Researcher: This site asks a binder to cover nonpolar and aromatic side chains while also satisfying the charges, hydroxyls and backbone groups scattered among them. It belongs to the putative N-acetyltransferase YycN from Spirochaetota.

The target sequence is: MHFTIRAISPNEAEAYFSLVNEVKDEGKYLFATFRISLENIEKYIAHHYNSSNPVLGAFNGNDRLVGWIDLSPGTIQELAHVGTIGMGVKKEYRGQGIGSALLDACIEQARKIGLEKLELEVFASNAAARALYRKKGFFEEGIRLKKRKFEGHYDDVVCMGLFIND

The starting minibinder, 83 residues long, is: SKLEEIYRRFQEAINVLDDPSKSDEESVEAMEKLKAALIAAGKFQAAYELDRVIKDFKEGKLTRDQVMIKLYSILAQHGLRPF

Folding the sequences together gives this model.
């Protein structure tokens, strides 16, 4: 299946909202936290779209949004060289290289805006994501034991990093 | 809950910052309330970073758009992703 990686535009904010909530509602890959309103998601997408750091999307052959990746640089001078990644792929589209393509595009965007390190957190139980990150050169920096408690079950949070600026 | 208060104050701050009819003082007030919510939840590093953003905004070093981008990043980096 052919797919395209590009910036998510303001006109696609509702699709982004639906996708993120769909992945969140699976209960396996993202924290089930307070749900932010569509209006605020629209602002989030628009603000990033008009910056050097847009939220990136994966679009299938029918131009439907099926995955995303976002990059959040540090907000104080001492952390400004580091960016934090969040990402997800629609269940039906996993295992097709979309996550790899999103990550490649995000790393290039990070390089263009001058970041020196990328960081992310991933649930220990998410073996597929951890394998993808290792394949891209991310290394484990630590683990926060039992950090997530959800529906009576514990999961650990693995912290991973990648140095960029090749 | 304290997390719900953080997200409520975050959404309010974004709405004020994004509204050109709101004053810079109103924007600062909304961000101060968000900072208080972060402190109440024990999110002290996030609150410190927000305090720096508020100061830079008051000194004219950041536009409202730049402030909003930084608010998103603060939440993302401290386990409070707004999604």
């Amino acid at each position: 299946m052919h797919f395209t990686i590009r910036a998510i535009s303001p006109n696609e904010a509702e699709a982004y909202f639906s996708l993120v909530n769909e992945v969140k509602d699976e209960g396996k890959y993202l924290f089930a936290t307070f749900r932010i309103s569509l209006e605020n998601i629209e602002k989030y997408i628009a603000h990033h779209y008009n910056s050097s750091n847009p939220v990136l999307g994966a679009f299938n052959g029918n131009d439907r949004l099926v995955g995303w990746i976002d990059l959040s640089p540090g907000t104080i001078q001492e952390l400004a060289h580091v960016g934090t990644i969040g990402m997800g792929v629609k269940k039906e589209y996993r295992g097709q290289g979309i996550g790899s393509a999103l990550l490649d595009a995000c790393i290039e965007q990070a390089r263009k805006i001058g970041l020196e390190k990328l960081e992310l957190e991933v649930f220990a139980s998410n073996a597929a994501a951890r394998a993808l990150y290792r394949k891209k050169g991310f290394f484990e920096e630590g683990i926060r034991l039992k950090k997530r408690k959800f529906e009576g079950h514990y999961d650990d949070v693995v912290c991973m990093g990648l140095f960029i600026n090749d | 809950s304290k997390l719900e208060e953080i997200y409520r104050r975050f959404q309010e701050a974004i709405n004020v910052l994004d509204d050109p009819s709101k004053s810079d003082e109103e924007s600062v007030e909304a961000m101060e309330k968000l900072k208080a919510a972060l402190i109440a939840a024990g999110k002290f590093q996030a609150a410190y970073e927000l305090d720096r953003v508020i100061k830079d905004f008051k000194e004219g070093k950041l536009t409202r758009d730049q402030v909003m981008i930084k608010l998103y990043s603060i939440l993302a980096q401290h386990g409070l992703r707004p999604f």

Modeller: Every structure here is computed, and every gain, loss or neutral effect is likewise an estimate, not a measurement. Each variant is made from the running best binder and compared with it.

Researcher: In the binder's fourth helix, Q77 hydrogen-bonds to target T84 and the backbone of target S72. What does Q77T do?

Modeller: Predicted affinity is higher, and the edit is kept. Threonine gives up both hydrogen bonds and rests against target S72, so a compact side chain may fit better beside this strand.

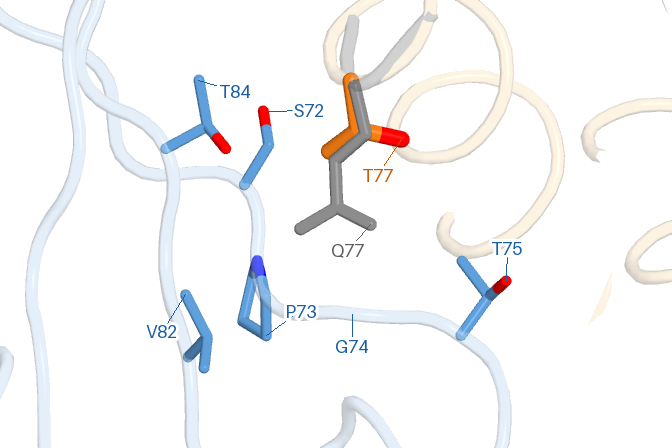
Binder edit Q77T, with the old side chain gray, the new one orange, and target residues including S72 and T84 blue. Throughout, dashed lines are the polar contacts of just the one model drawn; the text goes by what most predictions agree on, which may be fewer bonds.

Researcher: Nearby, binder I74 lies against target T75. What about I74L?

Modeller: Predicted binding is much stronger, so leucine joins the running best. It touches the same threonine, while binder S73 gains a hydrogen bond to the backbone of target P73 and a few packing contacts elsewhere disappear. Leucine branches farther from the backbone, which probably suits the helix and seats it better against this target loop.

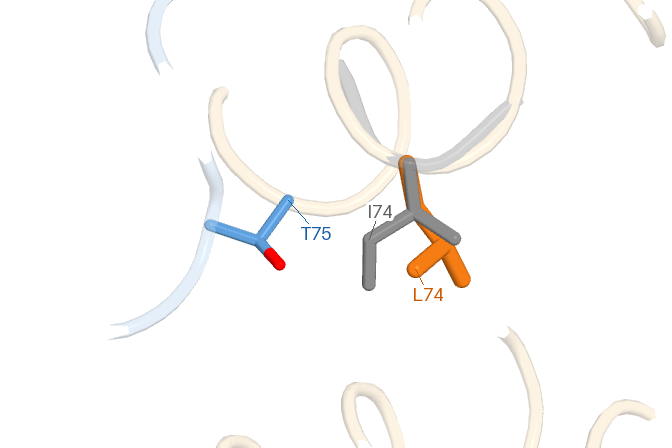
Binder edit I74L beside target T75.

Researcher: P82, in the binder's tail, touches target I36, and its backbone hydrogen-bonds to target K24. How does P82D fare?

Modeller: It is computed to be highly unfavorable, and proline stays. Aspartate forms a salt bridge with target K24 and hydrogen bonds to target T33 and the R35 backbone. These apparently cannot repay the loss of proline's rigidity and nonpolar contact, or the cost of stripping water from a charge.

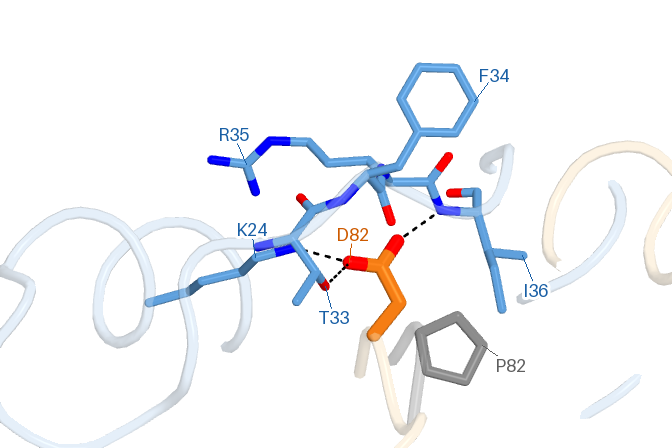
Binder edit P82D with target K24, T33, R35 and I36.

Researcher: Binder Q11, in the first helix, touches target I36 and N40 and hydrogen-bonds to the side chain and backbone of target S37. Binder D65, in the fourth, only grazes target H47. What happens with Q11E/D65Y?

Modeller: The pair is predicted to strengthen binding, and both edits carry forward. Glutamate keeps glutamine's contacts and adds a hydrogen bond to target N40. Tyrosine lies against target H47 and bonds to its backbone. Either could explain the gain, since they change together.

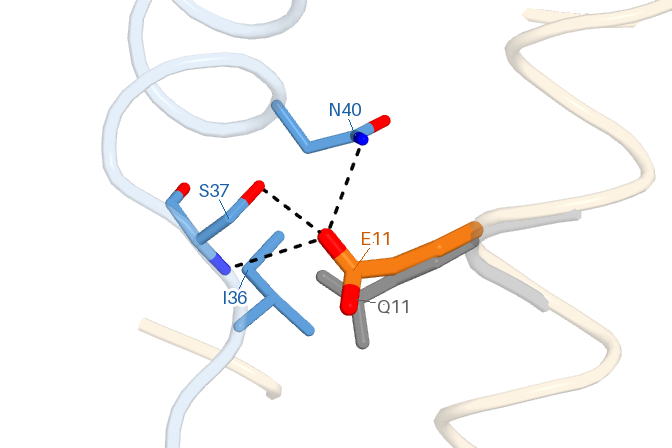
Binder edit Q11E with target I36, S37 and N40.

Researcher: Binder E11 now bonds to target S37 and N40, while binder Y72, in the fourth helix, meets target Y44, H47 and H48 and hydrogen-bonds to H47. What about E11M/Y72E?

Modeller: Predicted affinity is far lower, so neither is kept. Methionine touches target F34, I36, S37 and N40 but makes no hydrogen bonds. Glutamate at 72 retains the bond to target H47 yet no longer packs against either histidine. Both losses plausibly contribute.

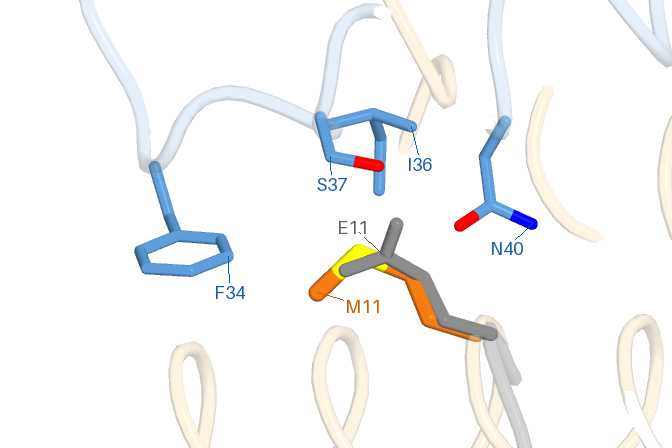
Binder edit E11M with target F34, I36, S37 and N40.

Researcher: In the binder's third helix, V53 just brushes target T75. Does V53I matter?

Modeller: Predicted binding is about the same, and valine remains. Isoleucine also makes only marginal contact, so its extra carbon seems to add little.

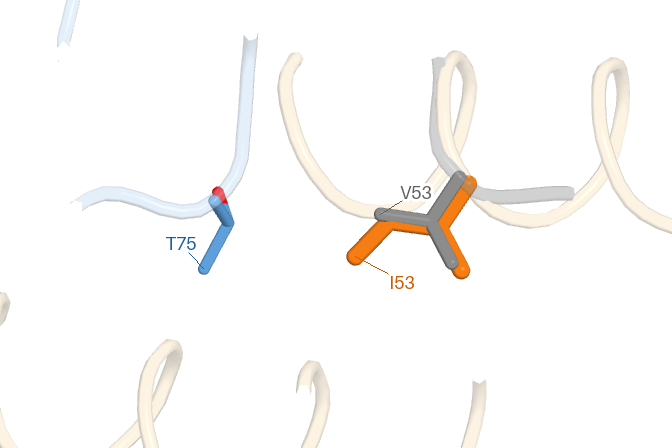
Binder edit V53I near target T75.

Researcher: Binder R9, in the first helix, has no lasting contact with the target. And R9K?

Modeller: Predicted affinity is essentially unchanged, leaving the running best as it is. Lysine finds no steady partner either, and preserving the positive charge probably makes the swap easy to tolerate.

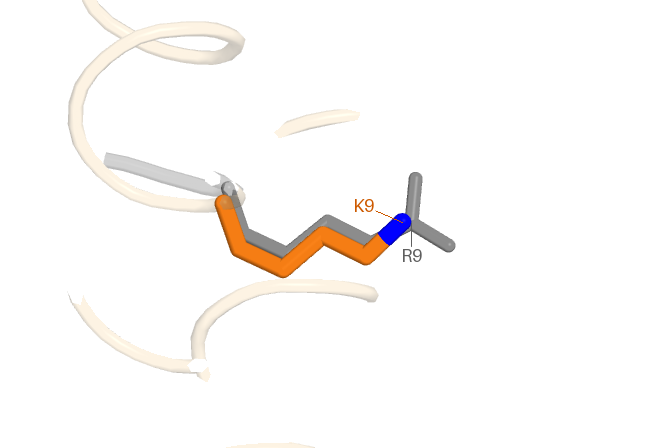
Binder edit R9K, with no target residue close enough to draw.

Researcher: What does L74A do, given that binder L74 rests on target T75?

Modeller: It is predicted to weaken binding, so leucine stays. Alanine scarcely reaches the threonine. Taken with the isoleucine comparison, this suggests that both reach and shape matter here.

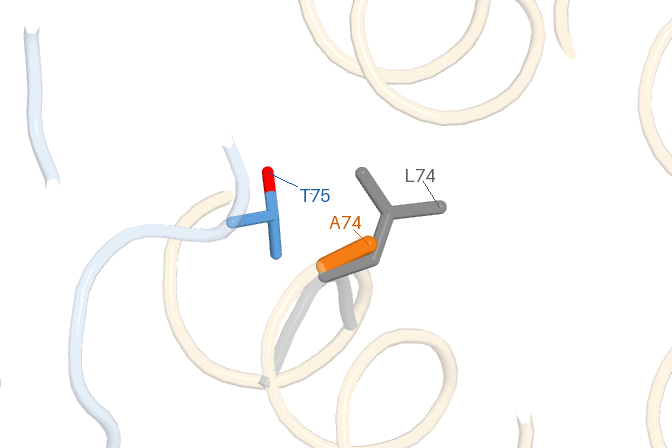
Binder edit L74A beside target T75.

Researcher: Binder E11 sits against target I36 and N40, with hydrogen bonds to target S37 and N40. How does E11L compare?

Modeller: Predicted binding is weaker, and glutamate is retained. Leucine still touches target I36 and N40, but its side chain cannot hydrogen-bond. Because this edit comes alone, it supports the inference that the polar contacts at this position are useful.

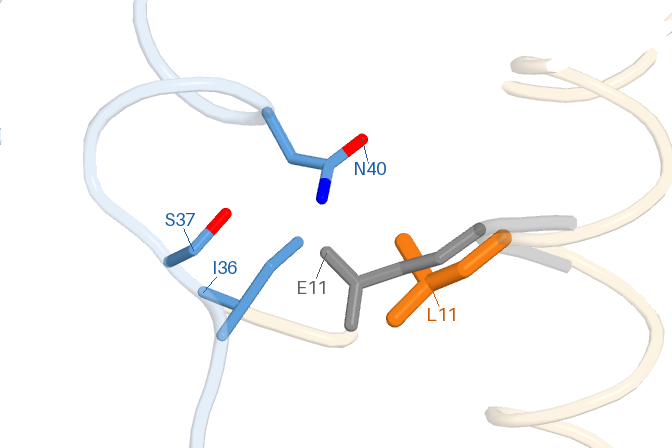
Binder edit E11L with target I36, S37 and N40.

Researcher: One turn along, binder I14 makes only glancing contact with target N40 and K43. What follows from I14T?

Modeller: Predicted affinity is much lower, and the edit is dropped. Threonine and binder Y72 both gain hydrogen bonds to target N40, while binder E11 and N15 lose theirs. A polar group here may disturb the arrangement around that asparagine.

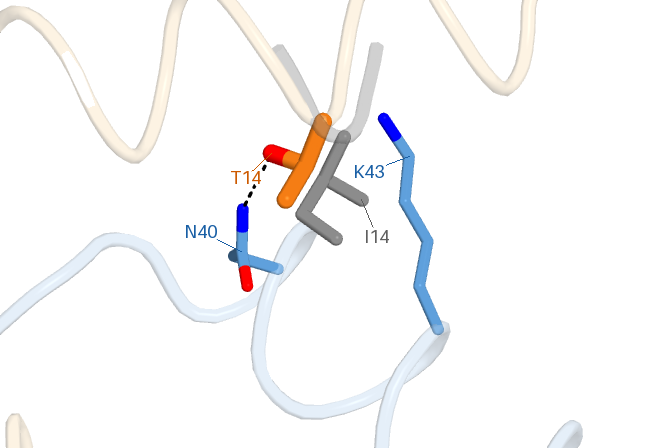
Binder edit I14T with target N40 and K43.

Researcher: Binder D51, in the third helix, has no consistent target partner. What about D51S?

Modeller: This edit is computed to be favorable and enters the running best. Serine has no consistent partner either. The backbone of binder P82 regains a hydrogen bond to target K24 that is lost with Q11E/D65Y, but the local contacts do not explain the gain.

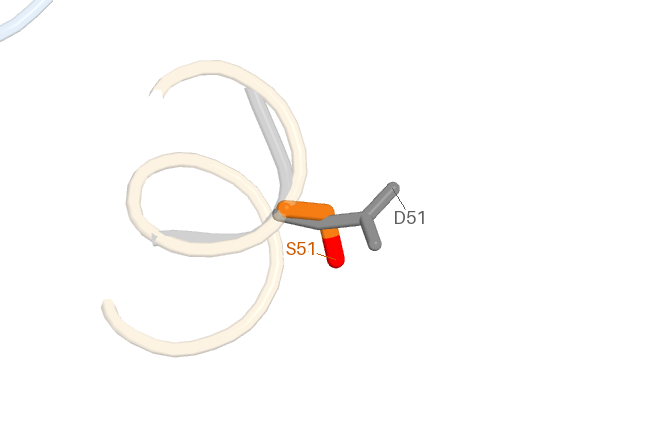
Binder edit D51S, with no target residue near enough to show.

Researcher: Returning to binder I14, at the fringe of target N40 and K43, how does I14Q do?

Modeller: Predicted binding is far weaker, so isoleucine stays. Glutamine hardly touches those residues, and binder N15 again loses its bond to target N40. Binder F10 also loses contact with target I36, and binder D18 its bond to target H47. Both polar replacements suggest that a nonpolar residue here helps position the first helix.

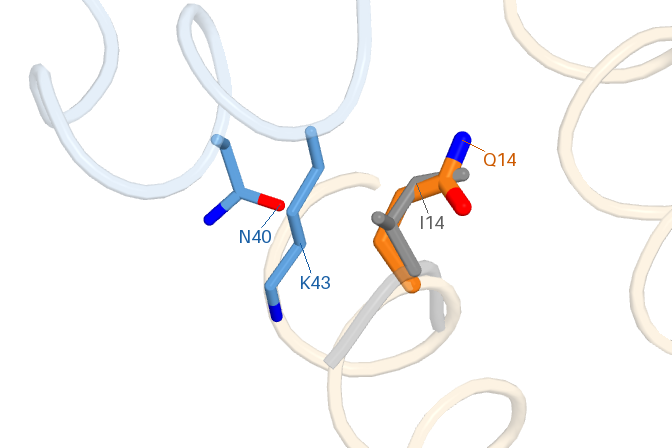
Binder edit I14Q with target N40 and K43.

Researcher: Binder N15 hydrogen-bonds to target N40 and K43. Binder Y72 lies against target Y44, H47 and H48, bonding to H47 and the Y44 backbone. What does N15D/Y72W give?

Modeller: Lower predicted affinity, so the pair is set aside. Aspartate forms a salt bridge with target K43 but loses the bond to N40. Tryptophan reaches target I36 and N40, giving up the packing against H47 and the bond to the Y44 backbone. Either exchange could be responsible.

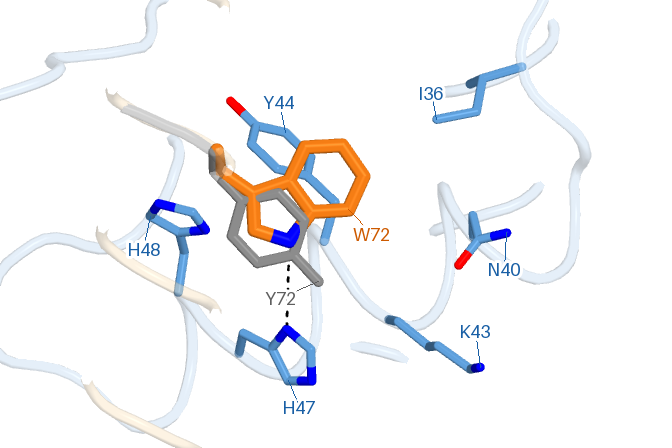
Binder edit Y72W with target I36, N40, Y44, H47 and H48.

Researcher: Consider N15Q/E49L. Binder N15 has those same two bonds, and binder E49, in the third helix, hydrogen-bonds to target T75 and touches target I76.

Modeller: Together they are predicted to weaken binding greatly, and neither carries forward. Glutamine only skims target E39, N40 and K43. Leucine meets target I76 and L79 but cannot bond to T75. Lost hydrogen bonds are a likely cause, though the two edits' shares cannot be separated.

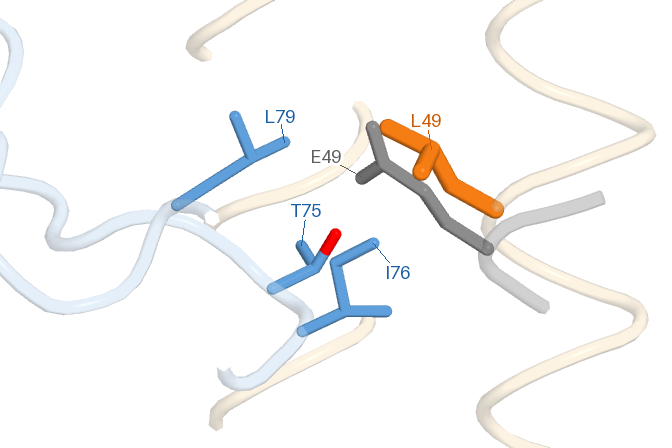
Binder edit E49L with target T75, I76 and L79.

Researcher: What about Y72M alone, replacing the binder ring that sits among target Y44, H47 and H48?

Modeller: It is computed to be strongly unfavorable, and tyrosine remains. Methionine touches target N40 and Y44, losing the histidine contacts and both hydrogen bonds. Tyrosine's combination of a flat ring and a hydroxyl seems to suit this spot, which also fits the paired variants carrying glutamate or tryptophan.

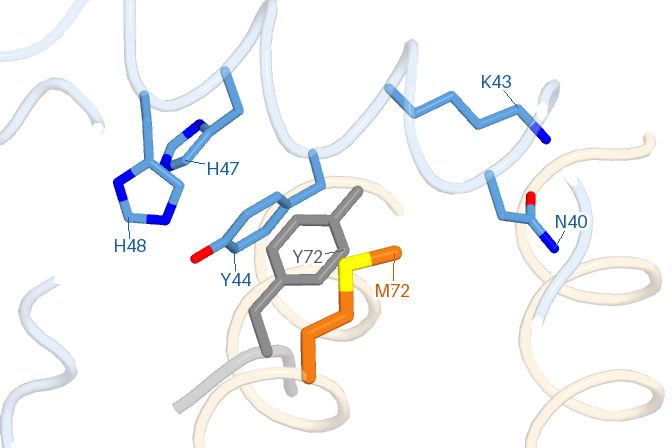
Binder edit Y72M with target N40, Y44, H47 and H48.

Researcher: Binder Y65 leans on target H47 and hydrogen-bonds to its backbone. What is the effect of Y65H?

Modeller: Predicted affinity holds roughly level, and the running best keeps tyrosine. Histidine makes both of the same contacts, so either polar ring appears adequate.

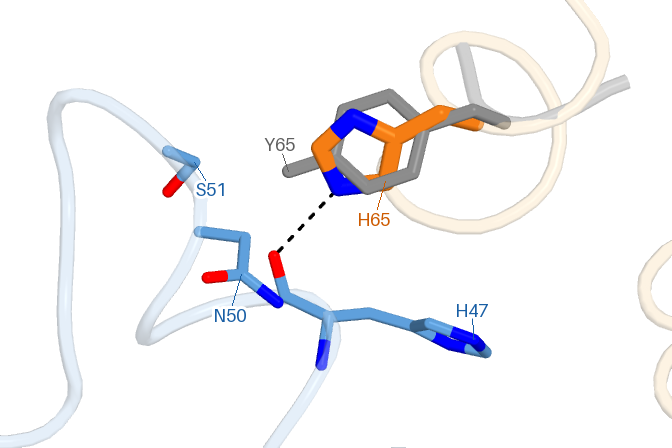
Binder edit Y65H with target H47, N50 and S51.

Researcher: In the binder's tail, F83 touches target Y44, and its backbone hydrogen-bonds to target Y16. How does F83T fare?

Modeller: Predicted binding is much weaker, so phenylalanine stays. Threonine touches target Y16 but loses both original interactions. Binder Y72 and P82 each lose a hydrogen bond too, although binder R81 gains one. The large ring probably helps anchor the tail.

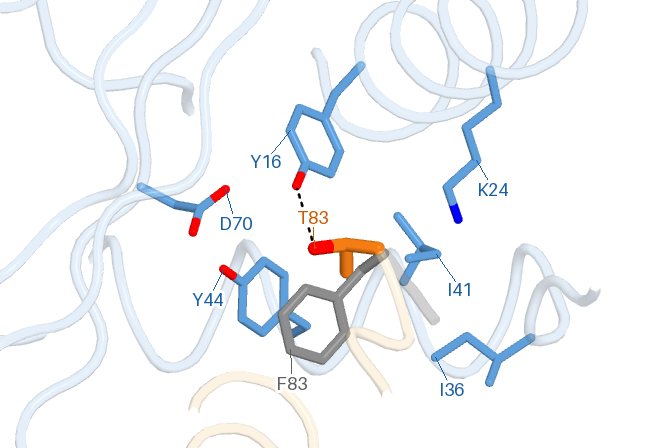
Binder edit F83T with target residues including Y16, K24 and Y44.

Researcher: Which design is best overall?

Modeller: The one carrying Q11E/D51S/D65Y/I74L/Q77T. Its predicted affinity is far higher than the starting binder's, and its interface is modelled with confidence.

Its sequence is: SKLEEIYRRFEEAINVLDDPSKSDEESVEAMEKLKAALIAAGKFQAAYELSRVIKDFKEGKLTRYQVMIKLYSLLATHGLRPF

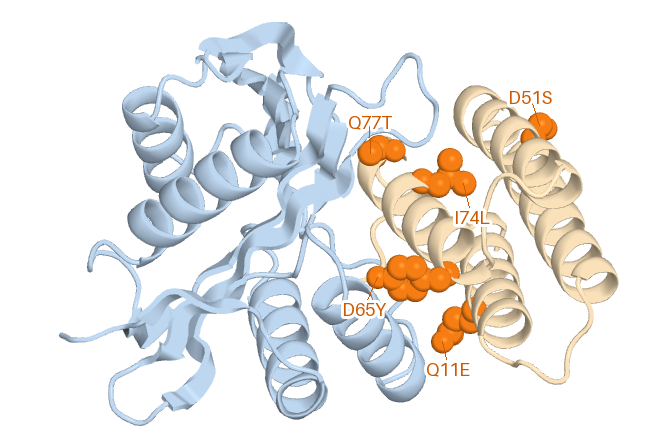
The final complex, with the target pale blue, the binder pale orange and side chains that differ from the start as orange spheres.

Researcher: What does this target want from a binder?

Modeller: Along the binder's fourth helix, the predictions favor tyrosine at 72 against target Y44, H47 and H48, leucine at 74 against target T75, and a compact threonine at 77. Tyrosine and histidine serve about equally at 65. In the tail, they favor proline at 82 and phenylalanine at 83.

On the binder's first helix, they favor hydrogen-bonding glutamate at 11, facing target S37 and N40, with nonpolar isoleucine at 14. Keeping binder N15 and E49 looks prudent, though that evidence comes only from paired edits. Serine is preferred to aspartate at binder position 51, for no clear structural reason.

The predictions argue against making binder position 14 polar, putting aspartate at 82, shrinking 74, or removing the rings at 72 and 83. An added hydrogen bond or salt bridge is not enough to raise predicted affinity when it comes at the cost of well-fitted packing or neighboring bonds.